# Fitting a minibinder to a BRCT domain-containing protein

A histidine sits in a loop of our target, a BRCT domain-containing protein from Lachnospiraceae, flanked by a glutamate and a phenylalanine. The wider site takes in a strand and parts of several helices. Against it we set a 69-residue minibinder, with each trial applying one or more changes to the running best. All structures and binding outcomes here come from computational prediction, and none has been measured.

Target sequence: ENNRKLDHLMSHLTVKKEEKTGEQIFRNMNFVITGSVEHFANRAQAKEFIESLGGKVTGSVTSKTNYLINNDTTSNSSKNKKAKELGVPILSEEDFLKMAQQ

Starting binder: SNSMSVLFYMNPKRPGSVDPADLRRTARRIARRLGEDPDLVALVLRERMRREAGGEANVRLRIEVRVPQ

Predicted structure:
Amino acid sequence: ENNRKLDHLMSHLTVKKEEKTGEQIFRNMNFVITGSVEHFANRAQAKEFIESLGGKVTGSVTSKTNYLINNDTTSNSSKNKKAKELGVPILSEEDFLKMAQQ
Amino acid sequence: SNSMSVLFYMNPKRPGSVDPADLRRTARRIARRLGEDPDLVALVLRERMRREAGGEANVRLRIEVRVPQ
Repeated sequence: ENNRKLDHLMSHLTVKKEEKTGEQIFRNMNFVITGSVEHFANRAQAKEFIESLGGKVTGSVTSKTNYLINNDTTSNSSKNKKAKELGVPILSEEDFLKMAQQ
Repeated sequence: SNSMSVLFYMNPKRPGSVDPADLRRTARRIARRLGEDPDLVALVLRERMRREAGGEANVRLRIEVRVPQ
């Protein structure tokens, strides 16, 4: 009974080692992360991911910010408003990860 | 689609290497998608992560859930 449940669960769940790349795809790019995250375990791990690919993560949206990452893209938060004012694109985590995998 | 993918960064300098709160949160999200017991998912997930990491330093793991149609 428990073996059946384990086999069923394991058929839908995969855990794989992800090879690190030396590629610096975010070189010279600045990000701000706000809100909760779903695809990363927490924001600190999202920051580490960006930094491992050559990017910077800062706390404030400025004219040098390339992307604001926020899963609530419709929020009236001060960071979303600043991003819209400055023309900084707002990406969900999902959109960001698609960009990173290209 | 209810499929999901999560990245975990494991640090072998901290034995057991995954924050229990982060593991529990992820297990609940997976269990909801699969209609499974979150405690069972957490147990399986922790064991699979330990096996895949193999005691290596600075391992990054991708967890994928495929929801049947």

## Trial 1: L61F

L61 lies in the binder's second strand, with unknown contacts because the starting design has no reliable placement on the target. With phenylalanine here, the binder is predicted to bind better. F61 rests against target V15, where its larger ring probably buries more nonpolar surface. The change is kept.

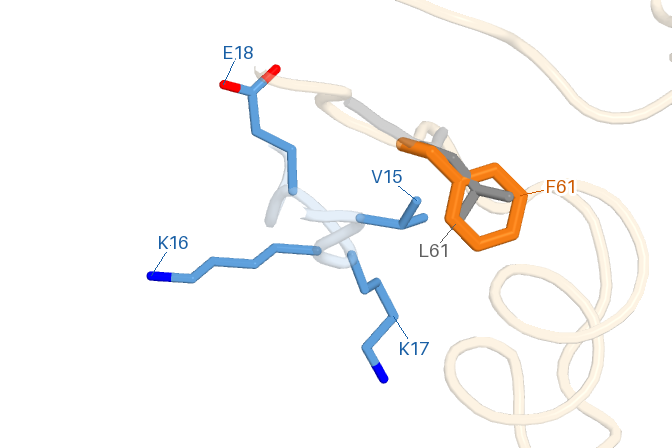
L61F beside target V15, K16, K17 and E18, with the old side chain gray, the new one orange and target residues blue. Here and below, any dashes link polar atoms that lie close in one sampled model; some don't hold up in repeat predictions, and the text doesn't count them.

## Trial 2: S5R+L7T+R48L

In the first strand, S5 and L7 hydrogen-bond through their backbones to target H39, and L7 touches target F40 and F49. R48, in the second helix, lies against target M10 and V15. The combination is computed to be strongly unfavorable. No dependable complex emerges, perhaps because nonpolar contact shrinks, though no single change can be blamed.

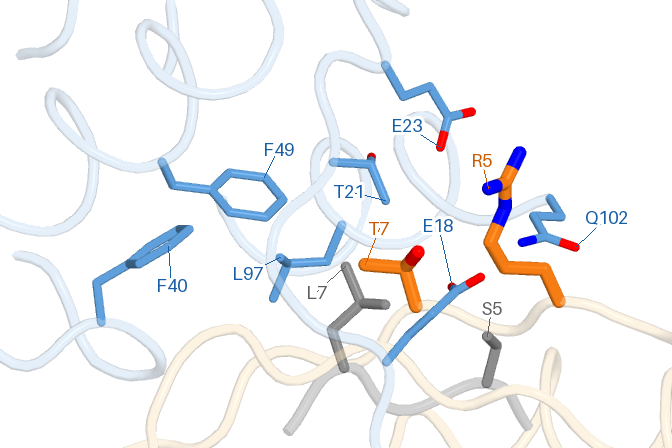
L7T and S5R, with target residues including E18, F40, F49 and L97.

## Trial 3: L40A+M49E+E64K

In the second helix, L40 meets target K5, L6 and L9, while M49 grazes target V15. E64, in the second strand, pairs backbones with target T14. This variant is predicted to bind far worse and has no clear docking position. Trimming leucine and introducing charge near a valine are both plausible costs.

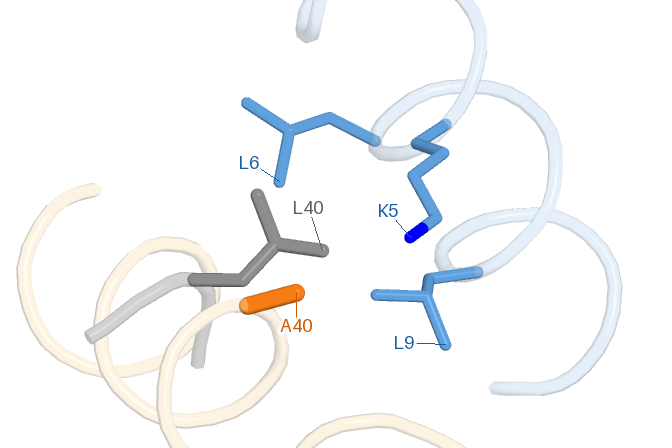
L40A beside target K5, L6 and L9.

## Trial 4: R60A+R62L+E64D

Binder R60, R62 and E64 pair backbones with target E18, K16 and T14 respectively, and both arginines form salt bridges to E18. Replacing all three is predicted to destabilize the complex severely, leaving its arrangement uncertain. Lost charge pairing may contribute, as may aspartate's poor fit in strands.

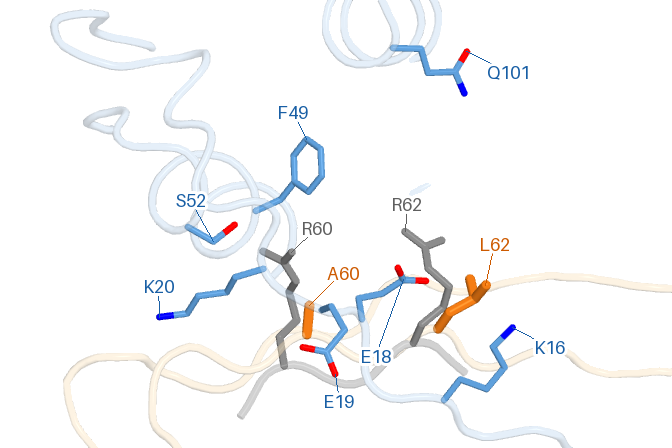
R60A and R62L, with target residues including K16, E18, K20 and F49.

## Trial 5: L7F

Binder L7 sits against target F40 and F49 and pairs backbones with target H39. Phenylalanine is computed to be strongly favorable and joins the running best. F7 retains those contacts and also reaches target E18 and L97, suggesting that the ring fills this largely nonpolar patch more fully. Elsewhere, binder R60 gains a hydrogen bond to target S52, while it and binder Y9 leave F49.

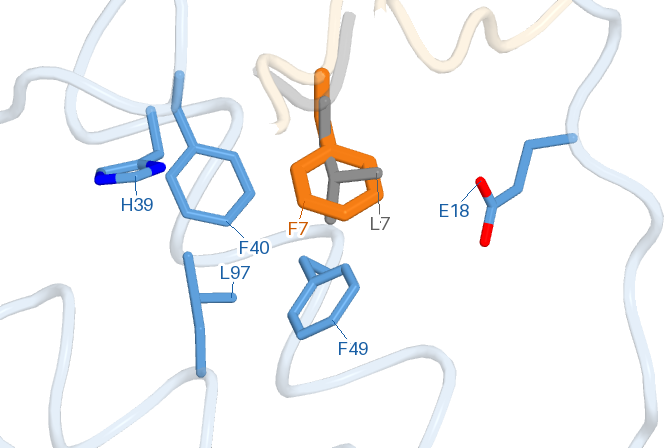
L7F among target E18, H39, F40, F49 and L97.

## Trial 6: M10Q

M10, in the first strand, has no lasting contact with the target. Predicted binding is essentially unchanged, so methionine stays. Glutamine finds no steady partner either, which probably explains the tie.

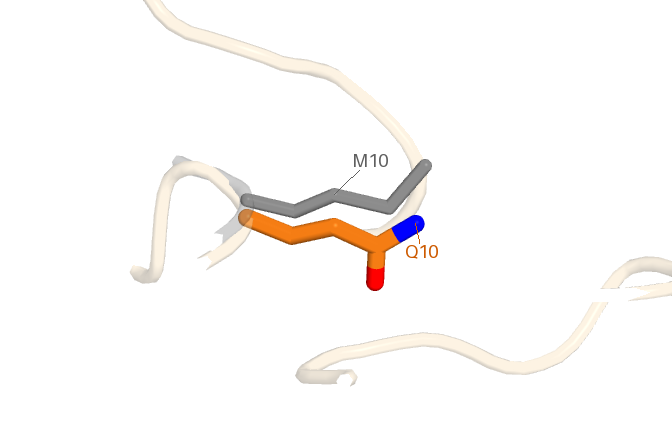
M10Q, with no target residue near enough to draw.

## Trial 7: V6I+D22E+V65N

Binder V6 touches target H39, and V65 touches target L13. D22, in the first helix, contacts target A41 and hydrogen-bonds to target N42. The new design is predicted to bind much worse. I6 holds its contact, but E22 loses A41 and N65 only skims target H12 and L13. Binder L34 and R48 also lose contacts with L13, so poorer coverage of that leucine is a possible cause.

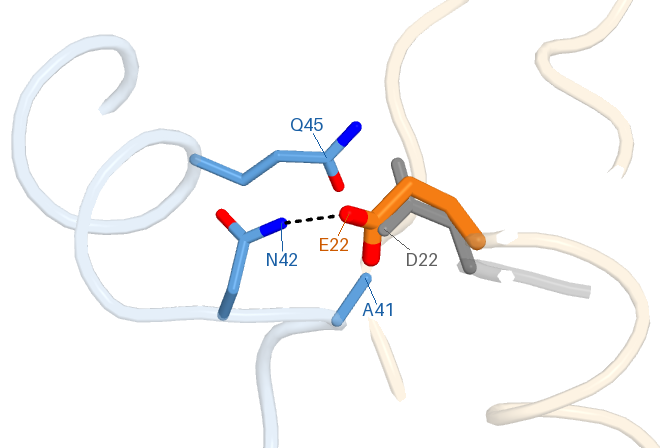
D22E beside target A41, N42 and Q45.

## Trial 8: E52W

E52, in the second helix, leans on target K16. Tryptophan is computed to be about neutral and is not kept. It lies against target K17 instead, apparently trading one contact for a comparable one.

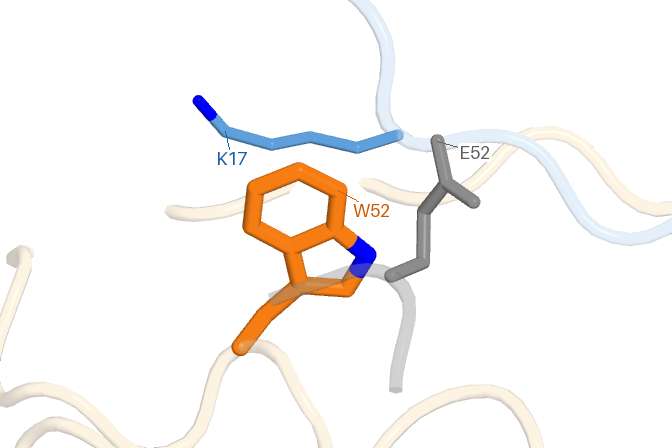
E52W near target K17, with the old binder overlaid on the new pose.

## Trial 9: I30F

I30, in the first helix, just brushes target L13. Phenylalanine here is predicted to destabilize the complex greatly. F30 makes fuller contact with that leucine, but binder L34 loses it, and binder M4 and E52 lose target H39 and K16 respectively. The ring may gain its place by displacing its neighbors.

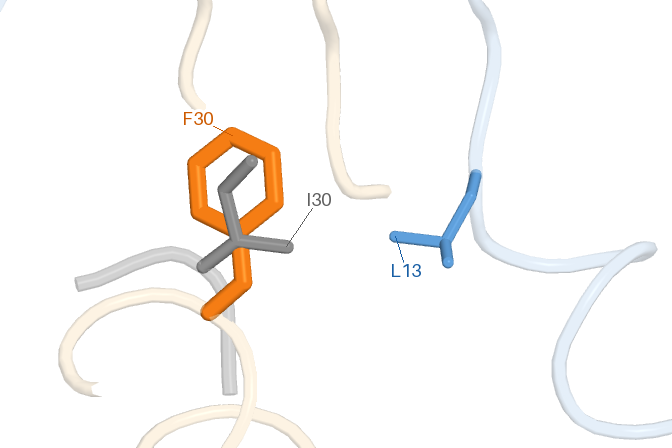
I30F beside target L13.

## Trial 10: E56D

E56, in a binder loop, forms a salt bridge with target K17. The shorter acid is predicted to bind about equally well, and the running best stands. D56 preserves the bridge, so charge seems to matter more than reach.

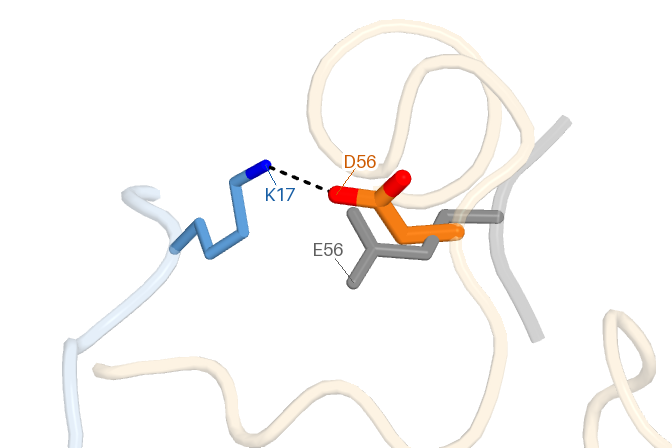
E56D beside target K17.

## Trial 11: L45H

L45, in the second helix, makes only glancing contact with target L13 and V15. Histidine is computed to be highly unfavorable, and the binder can no longer be placed reliably. Such faint contacts do not explain the loss; a polar ring might disturb the binder's own packing.

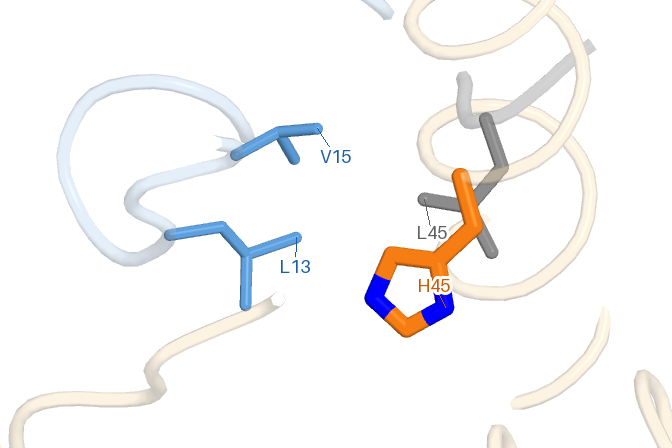
L45H near target L13 and V15.

## Trial 12: F61E+R62D+E64D

Binder F61 covers target V15, while R62 and E64 pair backbones with target K16 and T14. The result is predicted to bind far worse, with no settled position on the target. Acid against a valine, repulsion from target E18 and aspartates weakening the strand could each contribute.

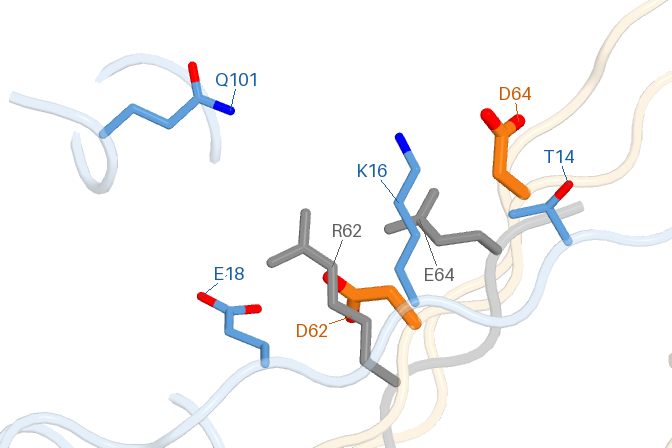
R62D and E64D, with target T14, K16, E18 and Q101.

## Trial 13: R25K

R25, in the first helix, hydrogen-bonds to the backbone of target A41. Lysine makes little difference to predicted binding and is not adopted. It forms the same bond, suggesting that either long, positive donor serves.

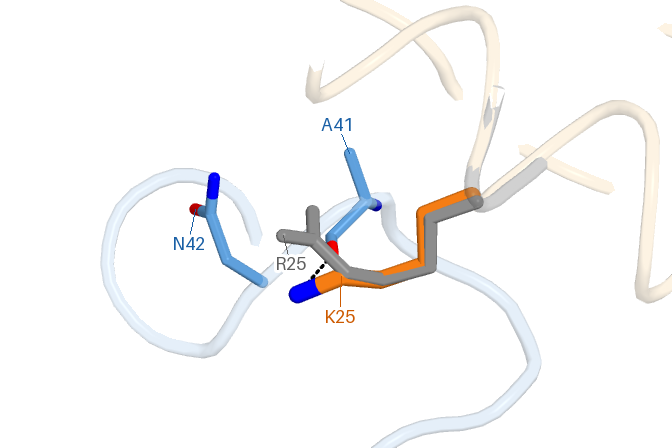
R25K beside target A41 and N42.

## Trial 14: S5Y

Binder S5 uses its backbone to hydrogen-bond with target H39. Tyrosine is computed to be neither favorable nor unfavorable, so serine remains. The bond survives, probably because it does not involve the side chain being replaced.

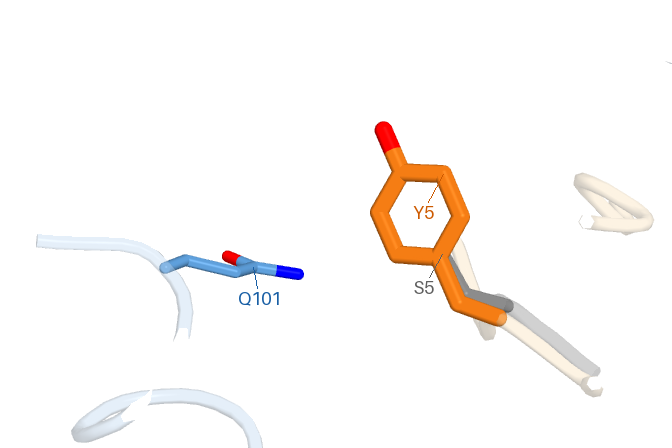
S5Y near target Q101.

## Trial 15: F7I+E52A+F61L

Binder F7 nestles among target E18, F40, F49 and L97, while E52 touches target K16 and F61 touches target V15. Together the changes are predicted to destabilize the complex sharply, and no convincing arrangement remains. Removing two rings that each helped earlier is the likely reason, although this trial cannot separate the effects.

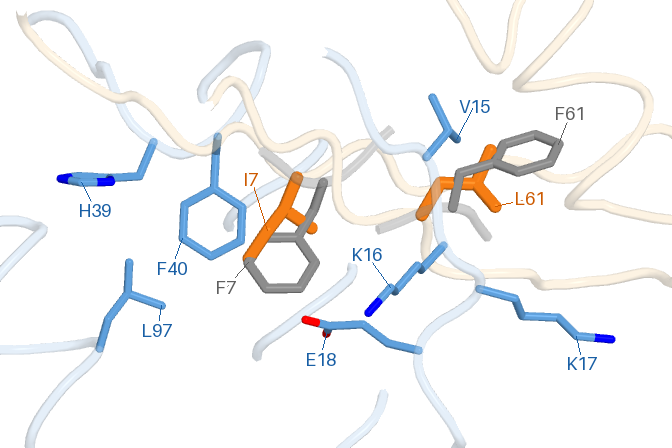
F7I and F61L, with target residues including V15, E18, F40 and L97.

## Trial 16: F8Q+M10Q+P15S

F8, in the first strand, rests on target A41. Binder M10 and the loop residue P15 have no persistent target contacts. This design is predicted to bind better and becomes the running best.

Q8 hydrogen-bonds to target E18 and lies against target F40 and F49. Q10 hydrogen-bonds to target Q45 and E48, while S15 finds no partner. The strand appears to slide by one residue, since the backbone bonds to target H39 pass from binder S5 and F7 to V6 and Q8. That shift may give Q10 partners it lacked when tried alone, but the gain belongs to the whole set.

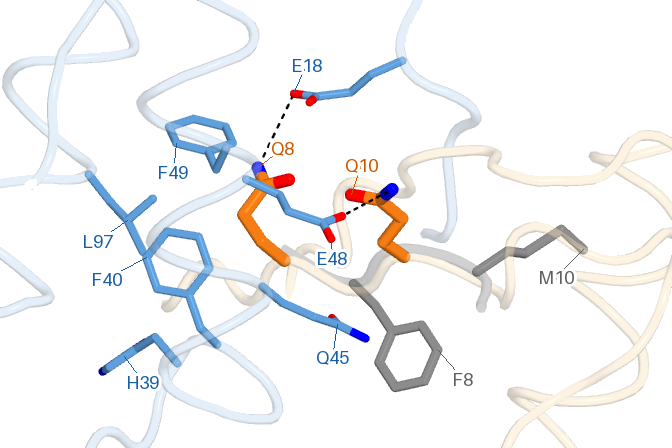
F8Q and M10Q near target E18, H39, F40, Q45, E48 and F49, with the old binder overlaid on the new pose.

## Trial 17: E64H

Binder E64 pairs backbones with target T14. Histidine is predicted to leave the complex about as stable, so glutamate stays. H64 maintains the pairing, which presumably does not need an acidic side chain.

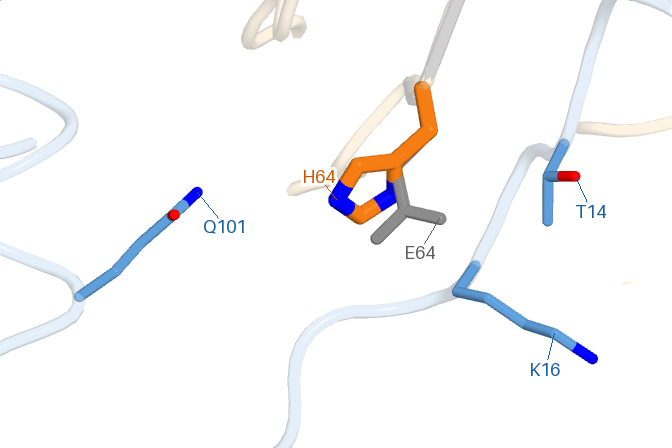
E64H near target T14, K16 and Q101.

## The final design: L7F+F8Q+M10Q+P15S+L61F

The overall best comes from trial 16. It is predicted to bind far better than the start, through a confidently modelled interface.

Final binder: SNSMSVFQYQNPKRSGSVDPADLRRTARRIARRLGEDPDLVALVLRERMRREAGGEANVRFRIEVRVPQ

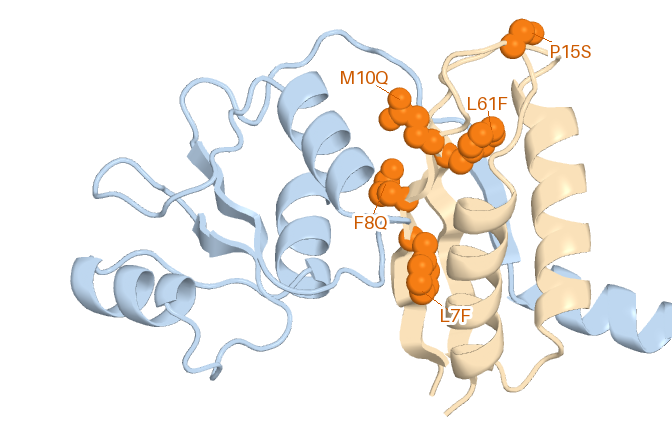
The final complex, with the target pale blue, the binder pale orange and side chains that differ from the start as orange spheres.

## What this target wants

The predictions favor a binder that pairs backbones in two places: its first strand with target H39, and positions 60, 62, 64 and 66 with target E18, K16, T14 and H12. They prefer phenylalanine to leucine at binder position 61, over target V15. The patch at target F40 and F49 likewise prefers phenylalanine at binder position 7. In the best design, however, Q8 occupies that patch and adds a hydrogen bond, Q10 reaches polar partners, and F7 moves onto target E38 and H39.

Around these anchors, the favored design keeps nonpolar binder L34, L40, V41, V44 and V65 against the surface formed by target L6, L9, M10 and L13. Its charges are complementary, with binder R32 and R33 at target E38, R60 at target E18, and an acid at position 56 facing target K17.

The predictions argue against a bulky ring at binder position 30 and histidine at 45. With less certainty, because those changes came in groups, they also disfavor aspartates in the second strand, loss of its arginines at 60 and 62, a small residue at 40 and a polar one at 65.